The starting design was a 118-residue nanobody (VHH) modelled against a BrnT family toxin from Pseudomonadota.

Target sequence: MNLDWDEEKRRATLAHRELDFADCAEVFADVTFEFPDKRKDYGEARTVCIGFLKNRMVAVVYMQRGDTRRIISMRKCNEREIKIYRERLAG

Starting design: QWQLVESGGGLVQAGGSLRLSCTASGFTFSYYPVGWYRQTAGNEREWVAFITPGGNTGYADSVKGRFTISRDNAKNTVYLQMNSLKPEDTAVYYCATRDPSPGRRYSWGQGTPVTVSS

Computed backbone of the complex, before any changes:
Amino acid sequence: MNLDWDEEKRRATLAHRELDFADCAEVFADVTFEFPDKRKDYGEARTVCIGFLKNRMVAVVYMQRGDTRRIISMRKCNEREIKIYRERLAG
Amino acid sequence: QWQLVESGGGLVQAGGSLRLSCTASGFTFSYYPVGWYRQTAGNEREWVAFITPGGNTGYADSVKGRFTISRDNAKNTVYLQMNSLKPEDTAVYYCATRDPSPGRRYSWGQGTPVTVSS
């Protein structure tokens, strides 16, 4: 699996949130819960992935394009998302 | 086939410590997230902590700073170190993992009781 992104967006996210899109391979390598991103209007499908980066819960939005995941955004999870992950872990 | 066995529970005074163990057989524990849960009489099971295959952890607010979850993959075992125990920690403690068998299921242990006296 390959990763891709808009480099300006990656640098901005790293600067403002201290999260690097380049580390998303670590997020995807552990247990994640994914669901469709329904906040956007119709077009290419986006997926919200809740997982971990270095013991921090993060939400990653990406588009699947063949063998490549294009990373759109990455941020820390809020308390609701942490509860969702916990609930999905138990069932 | 899939079995989880909790151990290490018992009677302890407030302020004391216990280490619970959850040992798995019939599958490779290291590929699955493991959660610790507890249940008091008349209540639903409450999530306590989890650990992921990647070593990431999470804790309920009521136990943060007092409980530590860890894993020993060579022993197929997950631990819950419980320090600074309080009477409200009294419960039956269960470990659980998601069972990937056909159909959505979870494998649970039978539980290990913990009593924290005043």

Residues are numbered sequentially along each chain, not by an antibody scheme. All structures and binding outcomes here came from prediction, and none was measured.

CDR2 supplied much of the interface. Binder Thr52, Asn56 and the Gly54 backbone hydrogen-bonded to target Asp30, while binder Phe50 lay against target Phe52, Tyr85 and Leu89. In CDR1, Pro33 touched target Val31 and Leu89. Framework Tyr37 and Trp47, with CDR3 Tyr106, met the target's C-terminal helix and tail.

## Round 1: P33I

P33I was a clear winner for predicted binding, by a large margin. Proline had touched target Val31 and Leu89, whereas isoleucine touched only Leu89. Binder Tyr37 and Trp47 gained contacts with target Ala90, binder Phe50 traded target Tyr85 for Arg86, and binder Tyr106 lost its packing. The branched hydrophobic side chain may have seated the binder better against the helix. This variant became the working design.

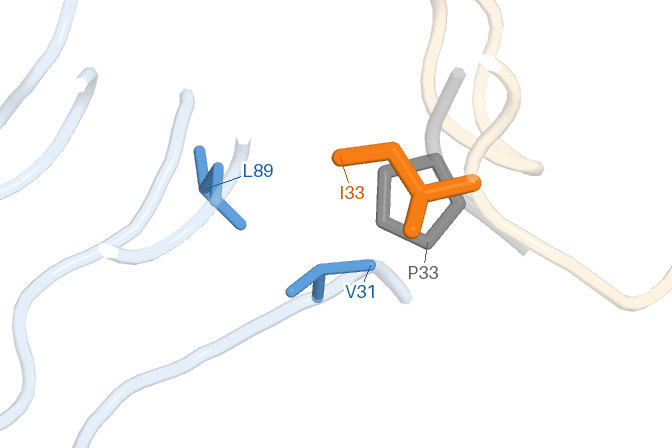
P33I, with the old side chain in gray, the new one in orange, and target Val31 and Leu89 in blue. In every panel, a dashed line is a polar contact in that particular model; the text follows the consensus of the predictions, so the two can differ.

## Round 2: I33T+N56Y+T57R

The predicted consequence of I33T+N56Y+T57R was greatly weakened binding. The variant had no reliable pose, so its contacts were unknown. Binder Asn56 had hydrogen-bonded to target Asp30 and the Asn55 backbone, which a bulky tyrosine might not manage, but the three effects could not be separated.

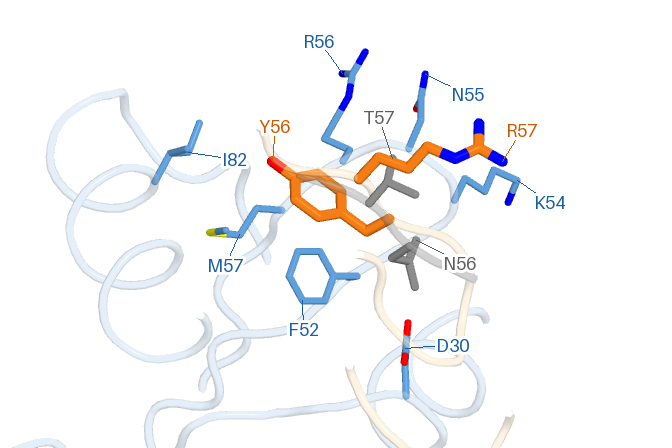
N56Y and T57R, with target residues including Asp30, Phe52 and Asn55.

## Round 3: G55R

G55R did not appreciably alter the binder's predicted affinity and was not kept. Like glycine, arginine only grazed target Asp30 and Asn55, suggesting that a side chain at this CDR2 position points toward solvent.

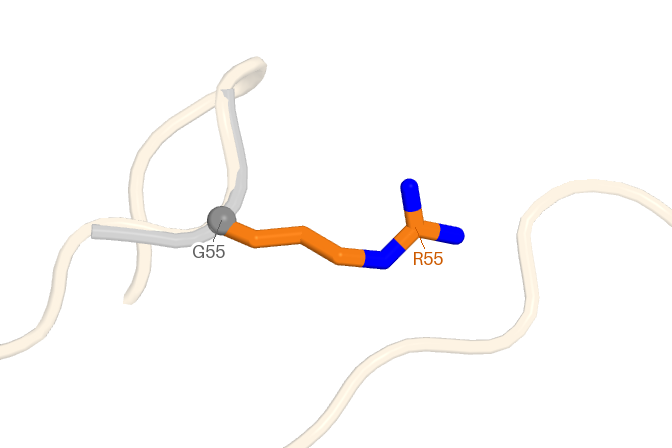
G55R, with no target residue near enough to draw.

## Round 4: F50H+T52I+T57S

F50H+T52I+T57S sharply weakened modelled binding, leaving no dependable complex. Binder Phe50 had rested on target Phe52, Arg86 and Leu89, a patch that may suit polar histidine less well. Isoleucine also lacks the hydroxyl that binder Thr52 offered target Asp30. No single edit could be blamed from this round alone.

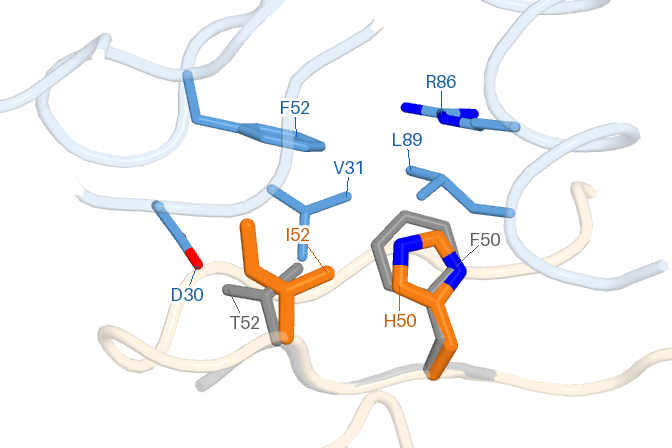
F50H and T52I laid onto the earlier design's pose, near target Asp30, Phe52 and Leu89.

## Round 5: G55S+G58Y+Y106L

Relative to the working design, G55S+G58Y+Y106L seemed to disfavor complex formation in the model. Binder Ser55 stayed peripheral. Binder Gly58 had hardly reached target Arg86, but tyrosine spread over target Phe52, Asn55, Arg56, Met57 and Ile82 and hydrogen-bonded to the Met57 backbone. Meanwhile, binder Leu106 lost tyrosine's hydrogen bond to the target Ala90 backbone, and binder Trp47 also left Ala90. Those losses may have outweighed the new contacts.

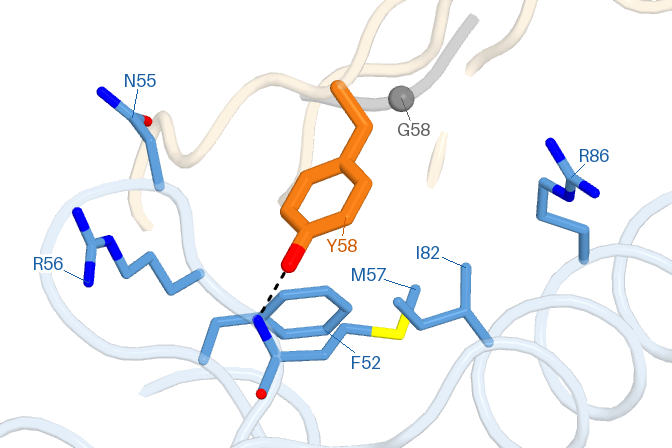
G58Y, with target residues including Phe52, Met57 and Ile82.

## Round 6: T52V

The T52V variant was expected to bind far more weakly than the working design. Binder Thr52 had hydrogen-bonded to target Asp30 and touched Val31; with valine, the binder could not be placed reliably. Valine has nearly threonine's shape, with a methyl replacing the hydroxyl, so the missing hydrogen bond was the likely cause.

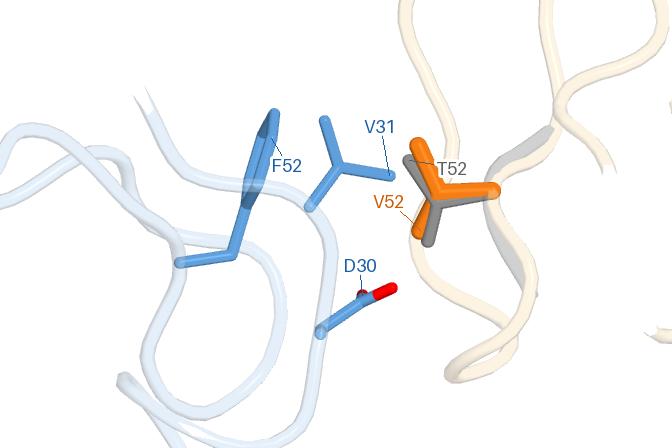
T52V laid onto the earlier design's pose, with target Asp30, Val31 and Phe52.

## Round 7: P53I+N56H+G58N

P53I+N56H+G58N lost heavily on predicted binding, and no trustworthy pose emerged. Binder Pro53 had sat against target Val31, and binder Asn56 had linked target Asp30 and Asn55. Replacing both may have disturbed the shape and hydrogen bonding of CDR2, though G58N could also have contributed.

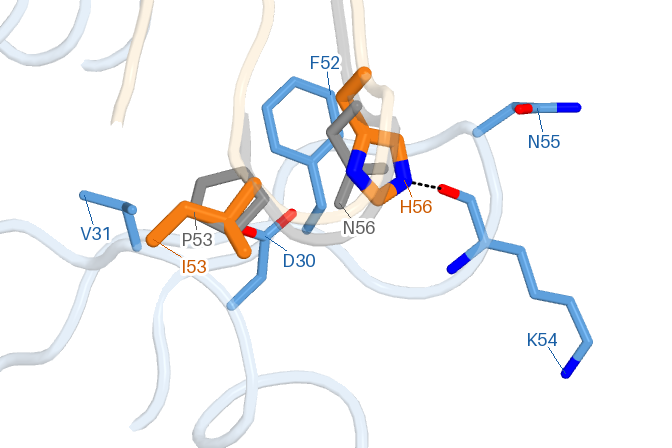
N56H and P53I, with target residues including Asp30, Val31 and Asn55.

## Round 8: T52I

T52I alone resulted in much weaker computed binding, again without a settled pose. Like valine, isoleucine cannot hydrogen-bond to target Asp30 through its side chain. This edit could have sufficed for the loss in round 4, leaving the effects of F50H and T57S unknown.

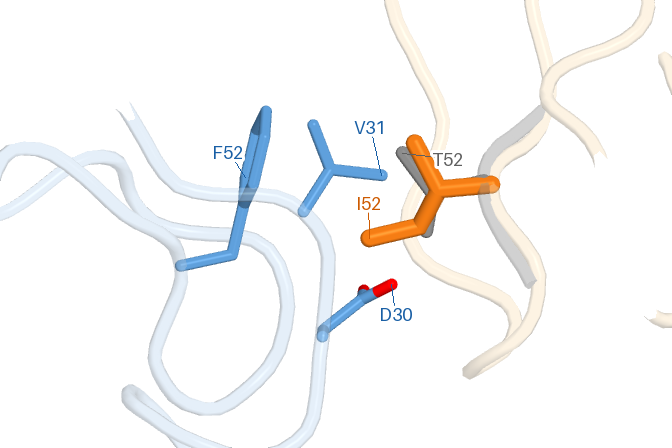
T52I laid onto the earlier design's pose, beside target Asp30, Val31 and Phe52.

## Round 9: N56S

N56S greatly decreased the binder's predicted affinity and left its placement uncertain. Asparagine had hydrogen-bonded to target Asp30 and the Asn55 backbone while leaning on target Phe52. Serine is also polar, but was probably too short to span those partners.

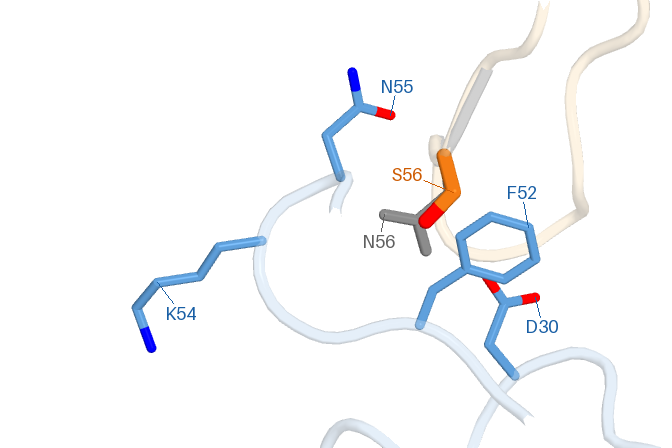
N56S laid onto the earlier design's pose, with target Asp30, Phe52, Lys54 and Asn55.

## Round 10: G58E

G58E left predicted binding about unchanged and was not kept. Where glycine had made little contact, glutamate lay against target Phe52 and formed a salt bridge with target Arg86, which also paired with binder Asp61. Exposed salt bridges often barely repay the cost of shedding water, which may explain the lack of benefit.

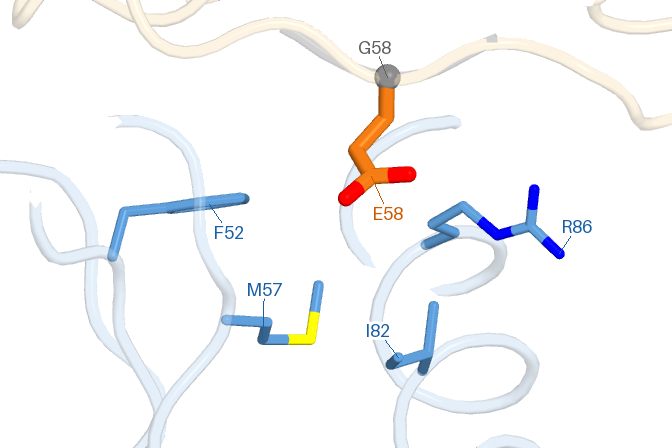
G58E, with target Phe52, Met57, Ile82 and Arg86.

## Round 11: F50R+T52S+G54F

F50R+T52S+G54F appeared to disfavor the modelled complex strongly, and no credible pose remained. Serine retained a hydroxyl at binder position 52 but lacked threonine's methyl. Arginine brought charge to a largely hydrophobic contact, and phenylalanine replaced a glycine whose backbone had bonded to target Asp30. Any of these could have contributed.

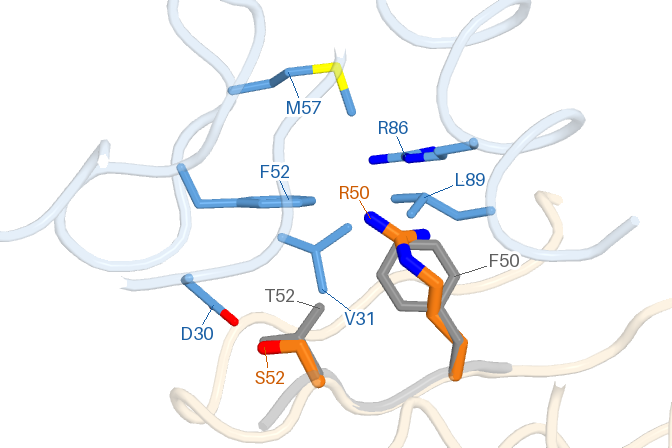
F50R and T52S laid onto the earlier design's pose, near target Asp30, Phe52, Arg86 and Leu89.

## Round 12: Y31R+Y59Q+P100A

The Y31R+Y59Q+P100A variant was expected to bind more tightly and became the working design. Binder positions 31 (CDR1) and 100 (CDR3) had no consistent target contact before or after, and position 59 (CDR2) only brushed target Arg86 in both. The contacts did not explain the gain, and no one edit could be credited.

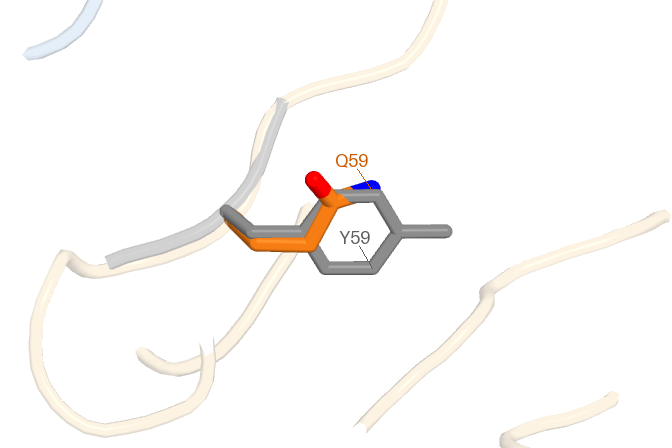
Y59Q, with no target residue close enough to show.

## Round 13: T57E

T57E was a loser for predicted binding. Binder Thr57 had hydrogen-bonded to target Asn55 through both backbone and side chain, and glutamate kept only the backbone bond. The short, hydroxyl-bearing side chain probably suited this target loop better.

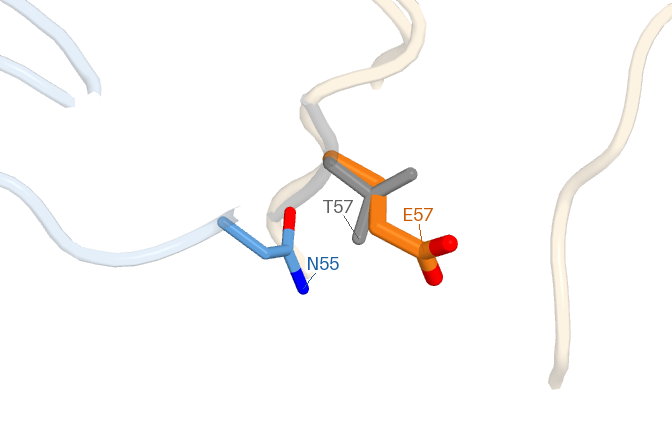
T57E, with target Asn55.

## Round 14: R98Y

The computed result of R98Y was roughly preserved binding, and the edit was not kept. In CDR3, Arg98 had hydrogen-bonded to the backbones of target Arg88 and Leu89 and touched Ala90. Tyrosine bonded to and rested on Leu89 alone, while binder Ala100 gained contact with target Val31, apparently an even trade.

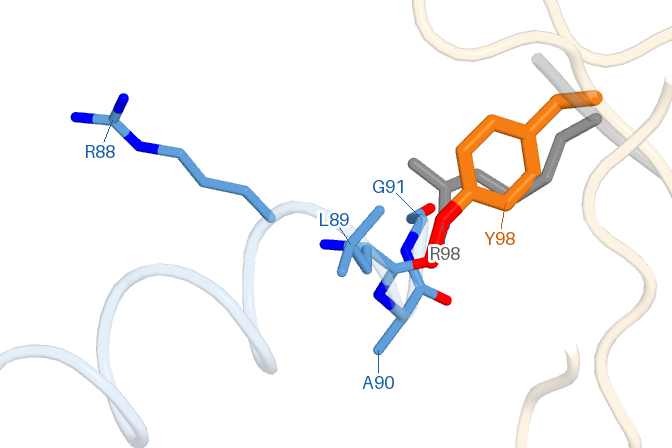
R98Y, with target Arg88, Leu89, Ala90 and Gly91.

## Round 15: R105W

R105W strengthened predicted binding and joined the working design. Arginine at this CDR3 position had made no lasting contact, whereas tryptophan lay against target Gly91, and binder Ala100 now reached target Phe33. The flat ring may have covered the exposed glycine and helped settle CDR3.

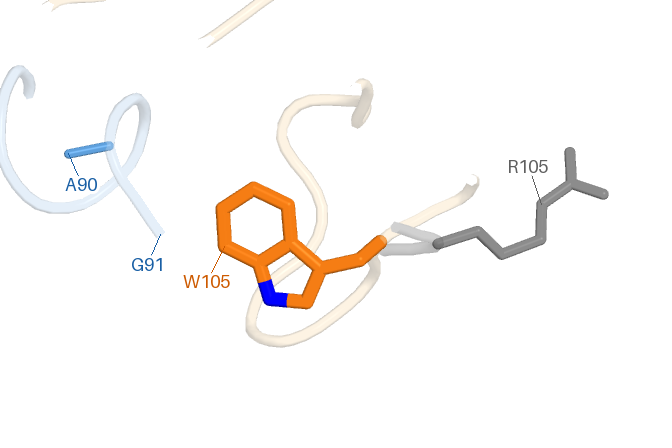
R105W, with target Ala90 and Gly91.

## Round 16: P53G

P53G seemed to disfavor the predicted complex relative to the working design. Proline had packed against target Val31, while glycine only skimmed target Asp30. Binder Ile33, which by now touched Val31, lost that contact too. Reduced hydrophobic cover and a more flexible CDR2 were both plausible causes.

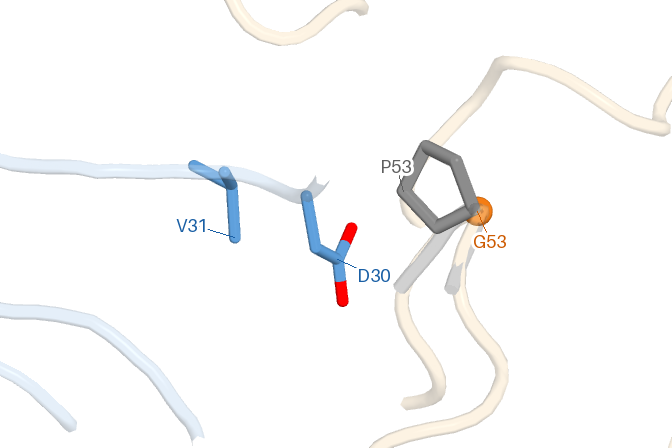
P53G, with target Asp30 and Val31.

## Round 17: T52M

The T52M variant was expected to bind much more weakly and had no well-defined pose. Methionine is unbranched and flexible, yet fared like valine and isoleucine, again pointing to the lost hydroxyl beside target Asp30.

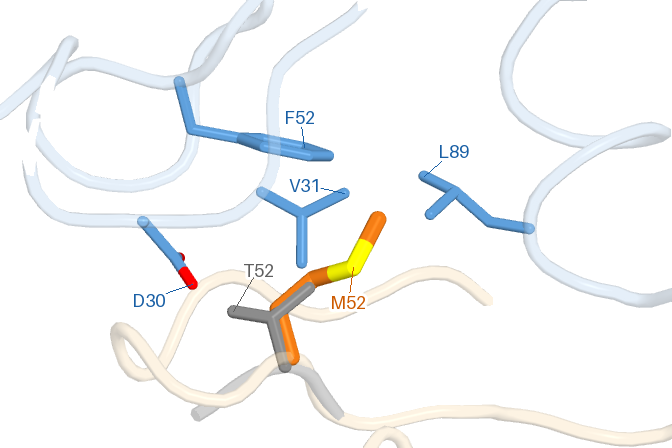
T52M laid onto the earlier design's pose, with target Asp30, Val31, Phe52 and Leu89.

## Round 18: I33W

I33W lost by a wide margin on predicted binding. Isoleucine had touched target Val31, while tryptophan reached target Leu89 and Ala90. Binder Phe50, Ala100 and Trp105 lost their contacts with target Leu89, Phe33 and Gly91, respectively, suggesting that the large ring crowded the interface.

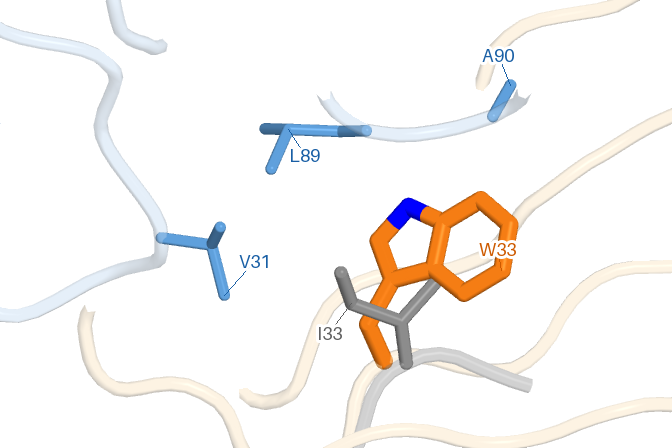
I33W, with target Val31, Leu89 and Ala90.

## The final design

The best design of the series carried Y31R+P33I+Y59Q+P100A+R105W. It was predicted to bind far better than the start, with a confidently modelled interface.

Final sequence: QWQLVESGGGLVQAGGSLRLSCTASGFTFSRYIVGWYRQTAGNEREWVAFITPGGNTGQADSVKGRFTISRDNAKNTVYLQMNSLKPEDTAVYYCATRDASPGRWYSWGQGTPVTVSS

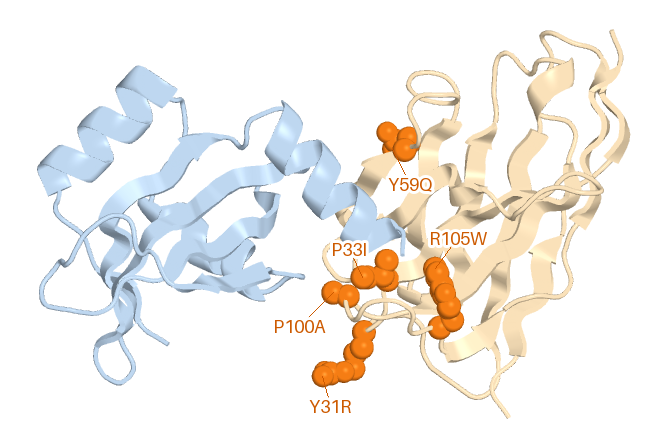
The final complex, with the target in pale blue, the binder in pale orange, and side chains differing from the start as orange spheres.

## What this target wants

The predictions favored a precise polar fit between CDR2 and target Asp30 and Asn55: threonine's hydroxyl at binder positions 52 and 57, asparagine's amide at 56, and the Gly54 backbone. Around it they favored hydrophobic cover, with binder Ile33 and Pro53 on target Val31. Binder Phe50 covered target Phe52 and Leu89, although it was never varied alone. At the target's C-terminal end, tryptophan was preferred to arginine at binder position 105, while binder Tyr37 and Arg98 supplied hydrogen bonds to the target backbone.

In the binder, the predictions argued against nonpolar side chains at 52, serine at 56, glutamate at 57, glycine at 53 and a bulky ring at 33. Positions 55, 58 and 98 tolerated the single edits tried, but extra contacts from position 58 brought no predicted gain.